Reading a nanobody interface with SdhE

The starting design is a 126-residue nanobody that rests all three of its binding loops, CDR1 to CDR3, against a largely helical face of the FAD assembly factor SdhE. Every structure and binding effect described here is inferred by computation, not observed.

Target sequence: MDNQLLLKKILYRSKYRGCKETDFLLGNFFTNHAQDLEQYDLELCEDFLNEDDMMIYDWIVTKDDFPKKYQKIILAIRNFHDINR

Starting nanobody: QVQLVESGGGPVEAGGSLRLSCAASGRNLRFYSLAWFRQAPGKEREFLSVLRLLINEISIADSVKGRFTMSRDPAKITVYLQMNGLKPEDTAVYYCAALKRGSRDDSYDPEEYDDWGQGTQVTVSS

Predicted structure:
Amino acid sequence: MDNQLLLKKILYRSKYRGCKETDFLLGNFFTNHAQDLEQYDLELCEDFLNEDDMMIYDWIVTKDDFPKKYQKIILAIRNFHDINR
Amino acid sequence: QVQLVESGGGPVEAGGSLRLSCAASGRNLRFYSLAWFRQAPGKEREFLSVLRLLINEISIADSVKGRFTMSRDPAKITVYLQMNGLKPEDTAVYYCAALKRGSRDDSYDPEEYDDWGQGTQVTVSS
């Protein structure tokens, strides 16, 4: 898949999810990191964005634990929003 | 866990006004919804209003729209319920409540709320 197409898909999916809080957290993060998203493995970013909105919200905000494969991106999102568990 | 302390209740004559305050404390409060409920004697808790802090969005129950407004202190996590045109039917214990989660639906059900204040009594005389 063309990285530009995958990047556009990631940016769109991060903004239009249905949960307003999750839209805020993901849309702002991915928009501000569009230029360097490859450090997070774009296919893994897509997998993360395919997870359930409430699950994503809980991993970022509420819970101490999360799937290990998403650790880098979850911690980056937490850091971007100054979220201390 | 969020700690919630309501204040500002008391006796008031019909047609009068009161402003209730809810001081909230705890970690990561910006990710909470803060809501006002009330409970009249012998009745179930009634949703009045909710503020979703992360997105700064307020919803108010139709039954009190136009008379009650919700607001917040921009500098701290204190939310207010301004009550105008008070009626004897508004007599109740008023509660502040907190819910930590995102929701696709409005959270009008008191059972979804995790933390509650002790309440403040509002008594409206005719």

Numbering runs sequentially along each chain, without an antibody scheme. In CDR1, Phe31 lies against the target's Val61 and Ile83, while Asn28 and Arg30 hydrogen-bond to backbone near its C-terminus. In CDR2, Leu54 makes nonpolar contact, and Arg52 and Glu57 form salt bridges with the target's Glu21 and Lys20, respectively. In CDR3, Arg104 pairs with the target's Asp53.

Each variant is made from and compared with the incumbent, the best design so far. Mutations are always in the nanobody and carry forward only when a variant becomes the incumbent.

Q: What happens on changing leucine 54 to arginine in CDR2?

A: Computed binding goes down sharply. Leu54 nestles against the target's Glu21, Phe24 and Leu25, whereas the variant has no reliable placement. A long, charged side chain probably suits this mostly greasy patch poorly.

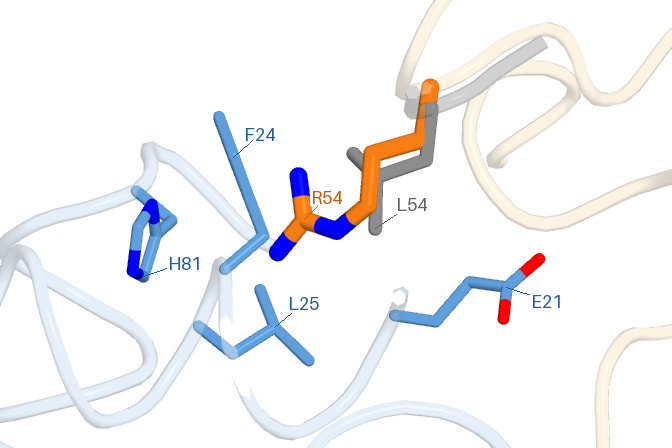
Leucine 54 to arginine, overlaid on the earlier pose near target Glu21, Phe24 and Leu25, with the old side chain gray, the new one orange and target residues blue. Only one of the repeated predictions is pictured each time, with dashes for its possible hydrogen bonds; the discussion ignores those that don't recur across predictions.

Q: What about arginine 104 to glutamine in CDR3?

A: It is predicted to be tolerated, and the incumbent stays. Arg104 touches the target's Cys19 and pairs with Asp53; glutamine keeps neither contact, though the nanobody's Ser103 now meets target Met54. That salt bridge appears dispensable.

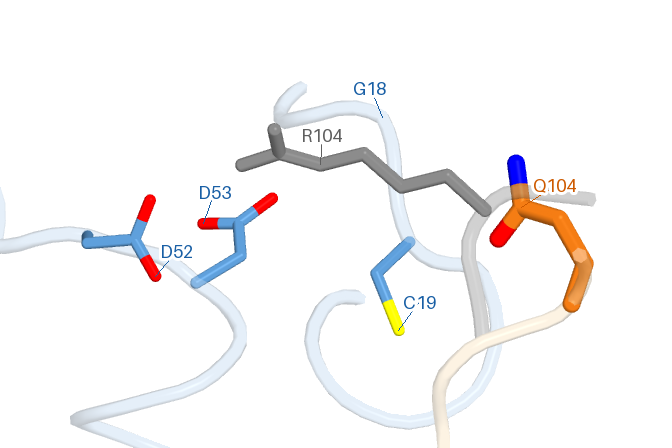
Arginine 104 to glutamine, with target Cys19, Asp52 and Asp53.

Q: How does lysine 100 to alanine with arginine 101 to glycine fare?

A: It scores far above the incumbent and replaces it. Both old and new CDR3 residues only graze the target, around Tyr57 and Thr62. In CDR1, however, Phe31 gains contact with target Leu25 and Tyr57, and Asn28 bonds to the backbone of target Val61. Meanwhile Arg104 loses its salt bridge, and Leu54 leaves target Leu25. Removing long, charged side chains may let CDR1 settle closer, though neither mutation can be credited alone.

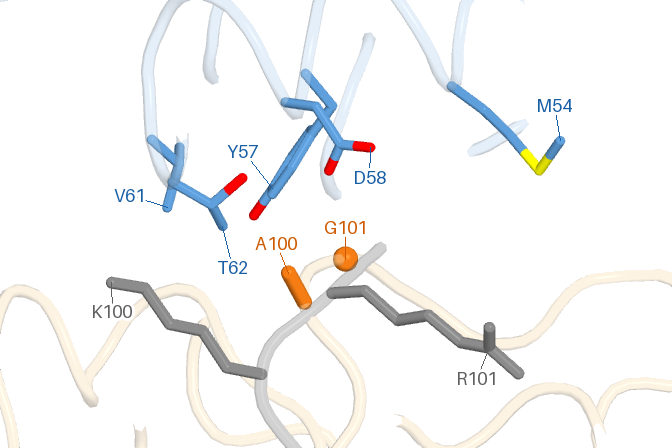
Lysine 100 to alanine and arginine 101 to glycine, with target Tyr57, Asp58, Val61 and Thr62.

Q: What does leucine 54 to proline do?

A: The calculation strongly disfavors it. Leucine's contacts with target Glu21 and Phe24 give way to an uncertain pose. Proline is nonpolar too, but it has less reach and restricts the backbone, so shape probably matters here.

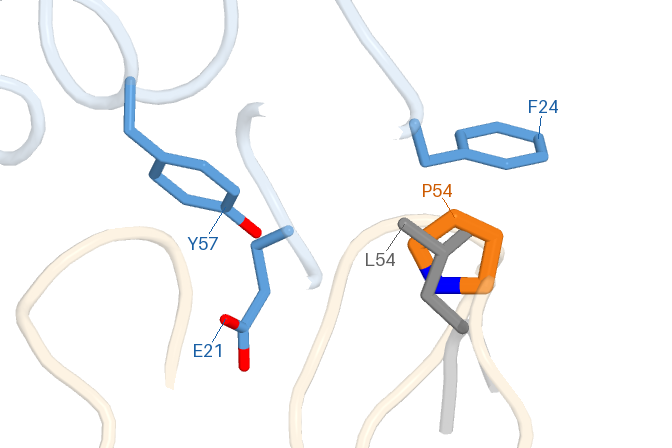
Leucine 54 to proline, with target Glu21, Phe24 and Tyr57.

Q: Suppose we change arginine 30 to serine and glycine 101 to leucine?

A: The variant is much less likely to bind, by the model, and finds no dependable pose. Arg30 had bonded to the backbone of target His81, while Gly101 brushed Glu21 and Tyr57. Serine may be too short, or leucine may crowd the interface.

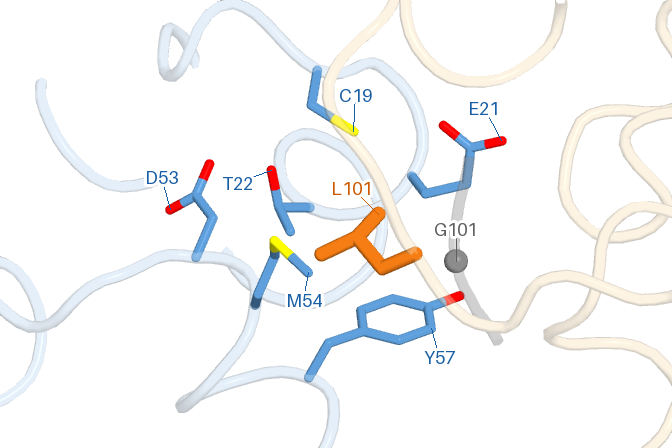
Glycine 101 to leucine, with target Glu21, Met54 and Tyr57.

Q: What follows from tyrosine 32 to isoleucine with serine 33 to alanine in CDR1?

A: Computed binding goes down, and the pose shifts. Tyr32 rests on target Thr62, whereas Ile32 meets Glu21, Met54 and Tyr57; Ala33 loses serine's faint touch on Glu21. The nanobody's Asn28 and Arg30 each lose a backbone bond, and Arg30 approaches the like charge of target Lys63. The new packing seems not to repay the disturbance to CDR1.

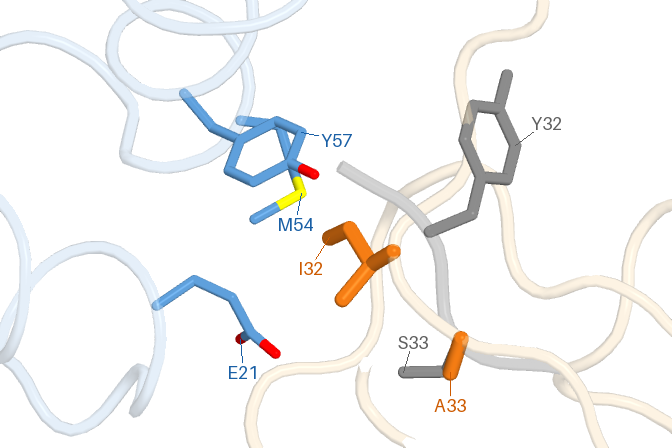
Tyrosine 32 to isoleucine and serine 33 to alanine, with the old binder overlaid on the new pose near target Glu21, Met54 and Tyr57.

Q: How about phenylalanine 31 to tryptophan with serine 33 to threonine?

A: This pair is predicted to be advantageous and becomes the incumbent. Trp31 keeps phenylalanine's contacts with target Leu25, Tyr57, Val61, His81 and Ile83, and also reaches Phe24. Thr33, like serine, only skims Glu21. The larger ring plausibly fills this hydrophobic hollow better, although this variant cannot separate the mutations.

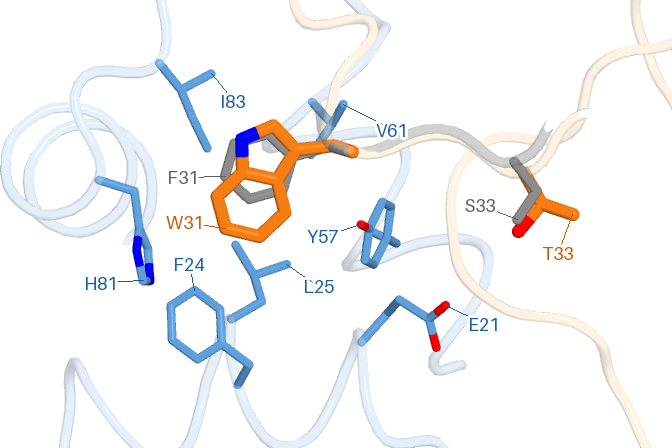
Phenylalanine 31 to tryptophan and serine 33 to threonine, with target Glu21, Phe24, Leu25, Tyr57, Val61 and Ile83.

Q: What is the effect of arginine 52 to serine with arginine 104 to asparagine?

A: The variant scores far below the incumbent. Ser52 offers target Glu21 a hydrogen bond in place of a salt bridge, and Asn104 drops arginine's contact with target Met54. Since glutamine was tolerated at 104 earlier, the lost charge pair at 52 is the likelier cause, though unproven.

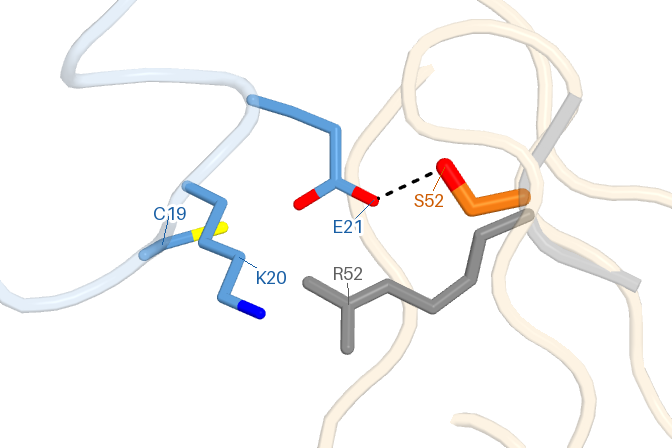
Arginine 52 to serine, with target Cys19, Lys20 and Glu21.

Q: And arginine 27 to lysine with leucine 54 to phenylalanine?

A: Together they are predicted to be very damaging, leaving no trustworthy pose. In the incumbent, CDR1's Arg27 pairs with target Asp64 and bonds to the backbone of Asn84, while Leu54 meets target Glu21 and Phe24. Lysine keeps the charge and phenylalanine the hydrophobicity, but either could spoil the geometry.

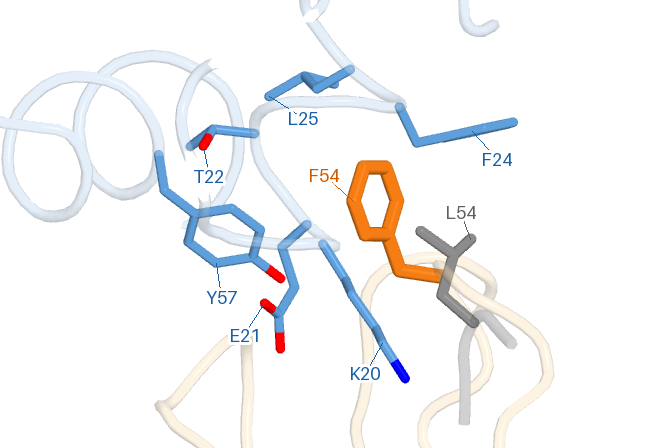
Leucine 54 to phenylalanine, with target Glu21, Phe24 and Leu25.

Q: What does serine 103 to arginine bring to CDR3?

A: Computed binding goes up, making this the incumbent. Serine hardly reaches target Cys19, whereas arginine lies along Met54 and forms a salt bridge with Asp58. Its hydrocarbon stem and charged tip seem well matched to those neighbors.

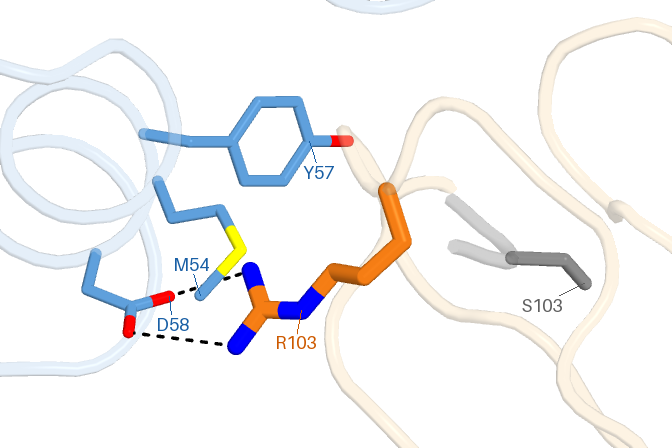
Serine 103 to arginine, with the old binder overlaid on the new pose near target Met54, Tyr57 and Asp58.

Q: How does asparagine 28 to arginine compare?

A: It is strongly disfavored by the calculation. Asn28 bonds to the target's Val61 backbone and to Asn84. Arginine keeps the Val61 bond and adds one to Ile83, but loses Asn84 and comes near the target's Arg78. Charge repulsion and the lost bonds may outweigh the gains.

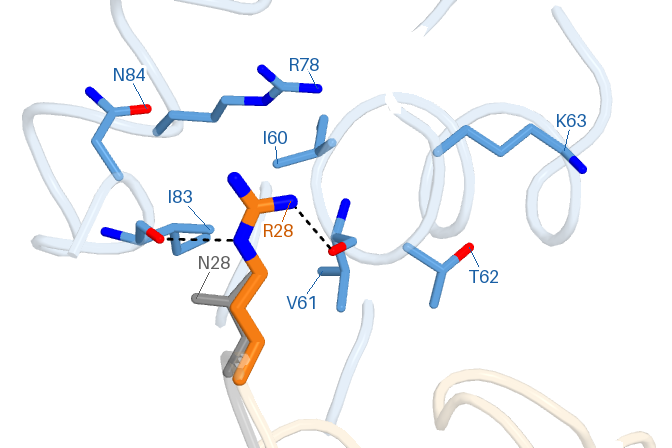
Asparagine 28 to arginine, with target Val61, Arg78, Ile83 and Asn84.

Q: What comes of leucine 99 to arginine with glutamate 111 to serine?

A: The variant scores about level, so the incumbent stays. Neither CDR3 position holds a lasting target contact before or after. Elsewhere, Gly102 gains a backbone bond to target Glu21 and Arg27 loses its pairing with target Asp64, changes that may offset each other.

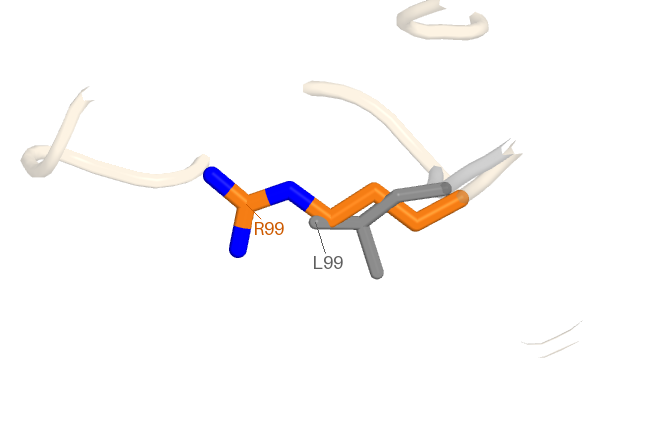
Leucine 99 to arginine, with no target residue close enough to draw.

Q: What if we change arginine 52 to asparagine and leucine 54 to histidine?

A: Binding becomes far less likely, by the model, which cannot place the variant with confidence. The mutations remove the charge that pairs with target Glu21 and put a polar ring where leucine meets Phe24. Either could be responsible.

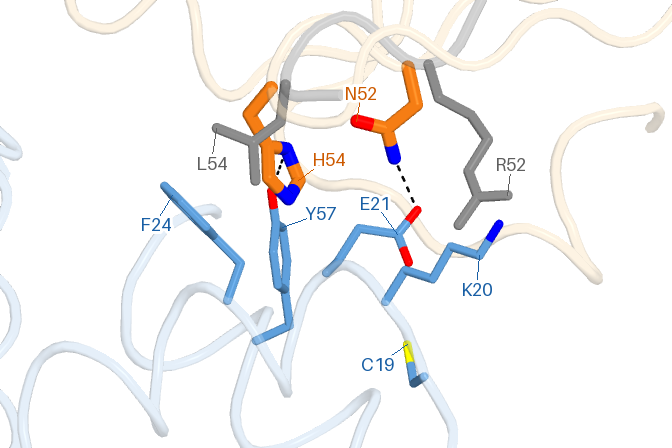
Arginine 52 to asparagine and leucine 54 to histidine, with target Lys20, Glu21 and Phe24.

Q: What does leucine 54 to phenylalanine do alone?

A: Computed binding drops steeply, again without a settled pose, so this mutation needs no partner to do harm. With arginine and proline also disfavored, the site by target Glu21 and Phe24 appears to select for leucine's size and branched shape.

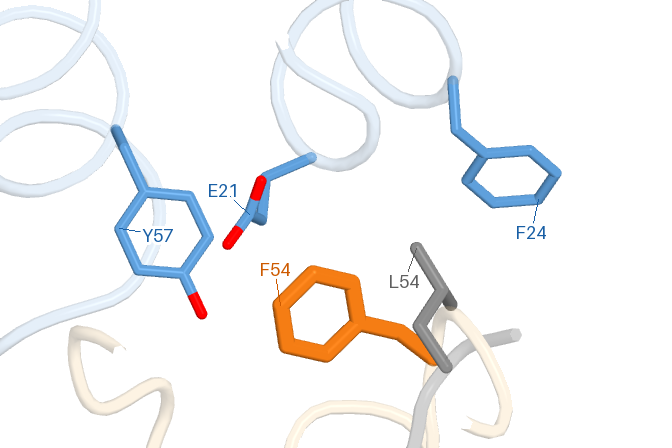
Leucine 54 to phenylalanine, with target Glu21, Phe24 and Tyr57.

Q: How does tyrosine 32 to glutamine with arginine 103 to proline turn out?

A: It is predicted to be highly damaging. Gln32 gives up tyrosine's contact with target Thr62. Pro103 touches target Cys19 and Glu21, abandoning Met54 and the Asp58 salt bridge. Both losses may contribute.

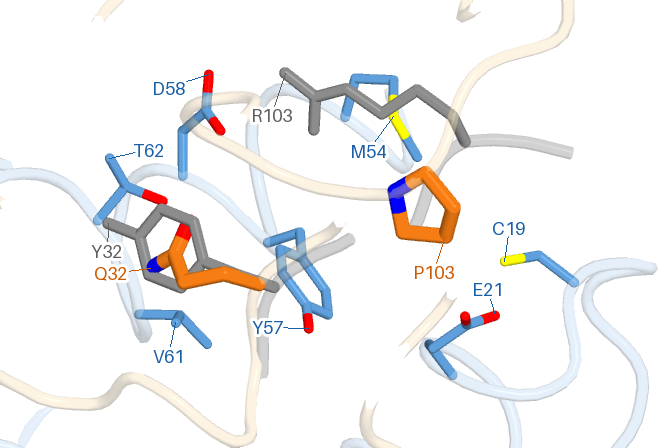
Tyrosine 32 to glutamine and arginine 103 to proline, with target Glu21, Met54, Asp58 and Thr62.

Q: What happens on changing tryptophan 31 to phenylalanine?

A: The variant scores below the incumbent. Thr33 remains, so this isolates a predicted benefit of tryptophan. Both rings touch the same target residues here, including Phe24, so the contacts alone do not explain it; fuller packing is a reasonable guess.

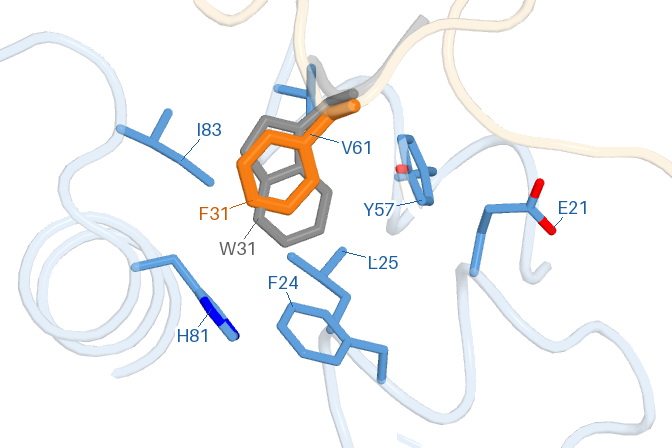
Tryptophan 31 to phenylalanine, with target Phe24, Leu25, Tyr57, Val61 and Ile83.

The best design overall carries Trp31, Thr33, Ala100, Gly101 and Arg103. It is much more likely to bind than the starting design, by the model, and its interface is confidently predicted.

Final nanobody: QVQLVESGGGPVEAGGSLRLSCAASGRNLRWYTLAWFRQAPGKEREFLSVLRLLINEISIADSVKGRFTMSRDPAKITVYLQMNGLKPEDTAVYYCAALAGGRRDDSYDPEEYDDWGQGTQVTVSS

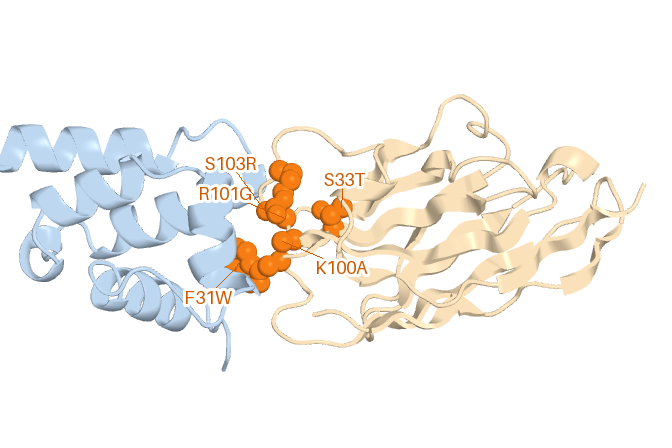
The final complex, with the target pale blue, the binder pale orange and side chains that differ from the start as orange spheres.

For SdhE, the predictions favor a large aromatic ring at binder position 31, in the hollow lined by target Phe24, Leu25, Tyr57, Val61, His81 and Ile83, and leucine at 54 against target Glu21 and Phe24. Around these, they favor arginine at 103 for target Asp58 and Met54, a compact hydrogen-bonding asparagine at 28, and probably arginine at 52 for target Glu21 and tyrosine at 32 for target Thr62. The binder's Arg27 and Glu57 add salt bridges to target Asp64 and Lys20, though their individual worth is untested. Small residues at 100 and 101 are favored as a pair. The calculations argue against charge, proline or an aromatic ring at 54, and against placing a positive side chain near the target's Arg78.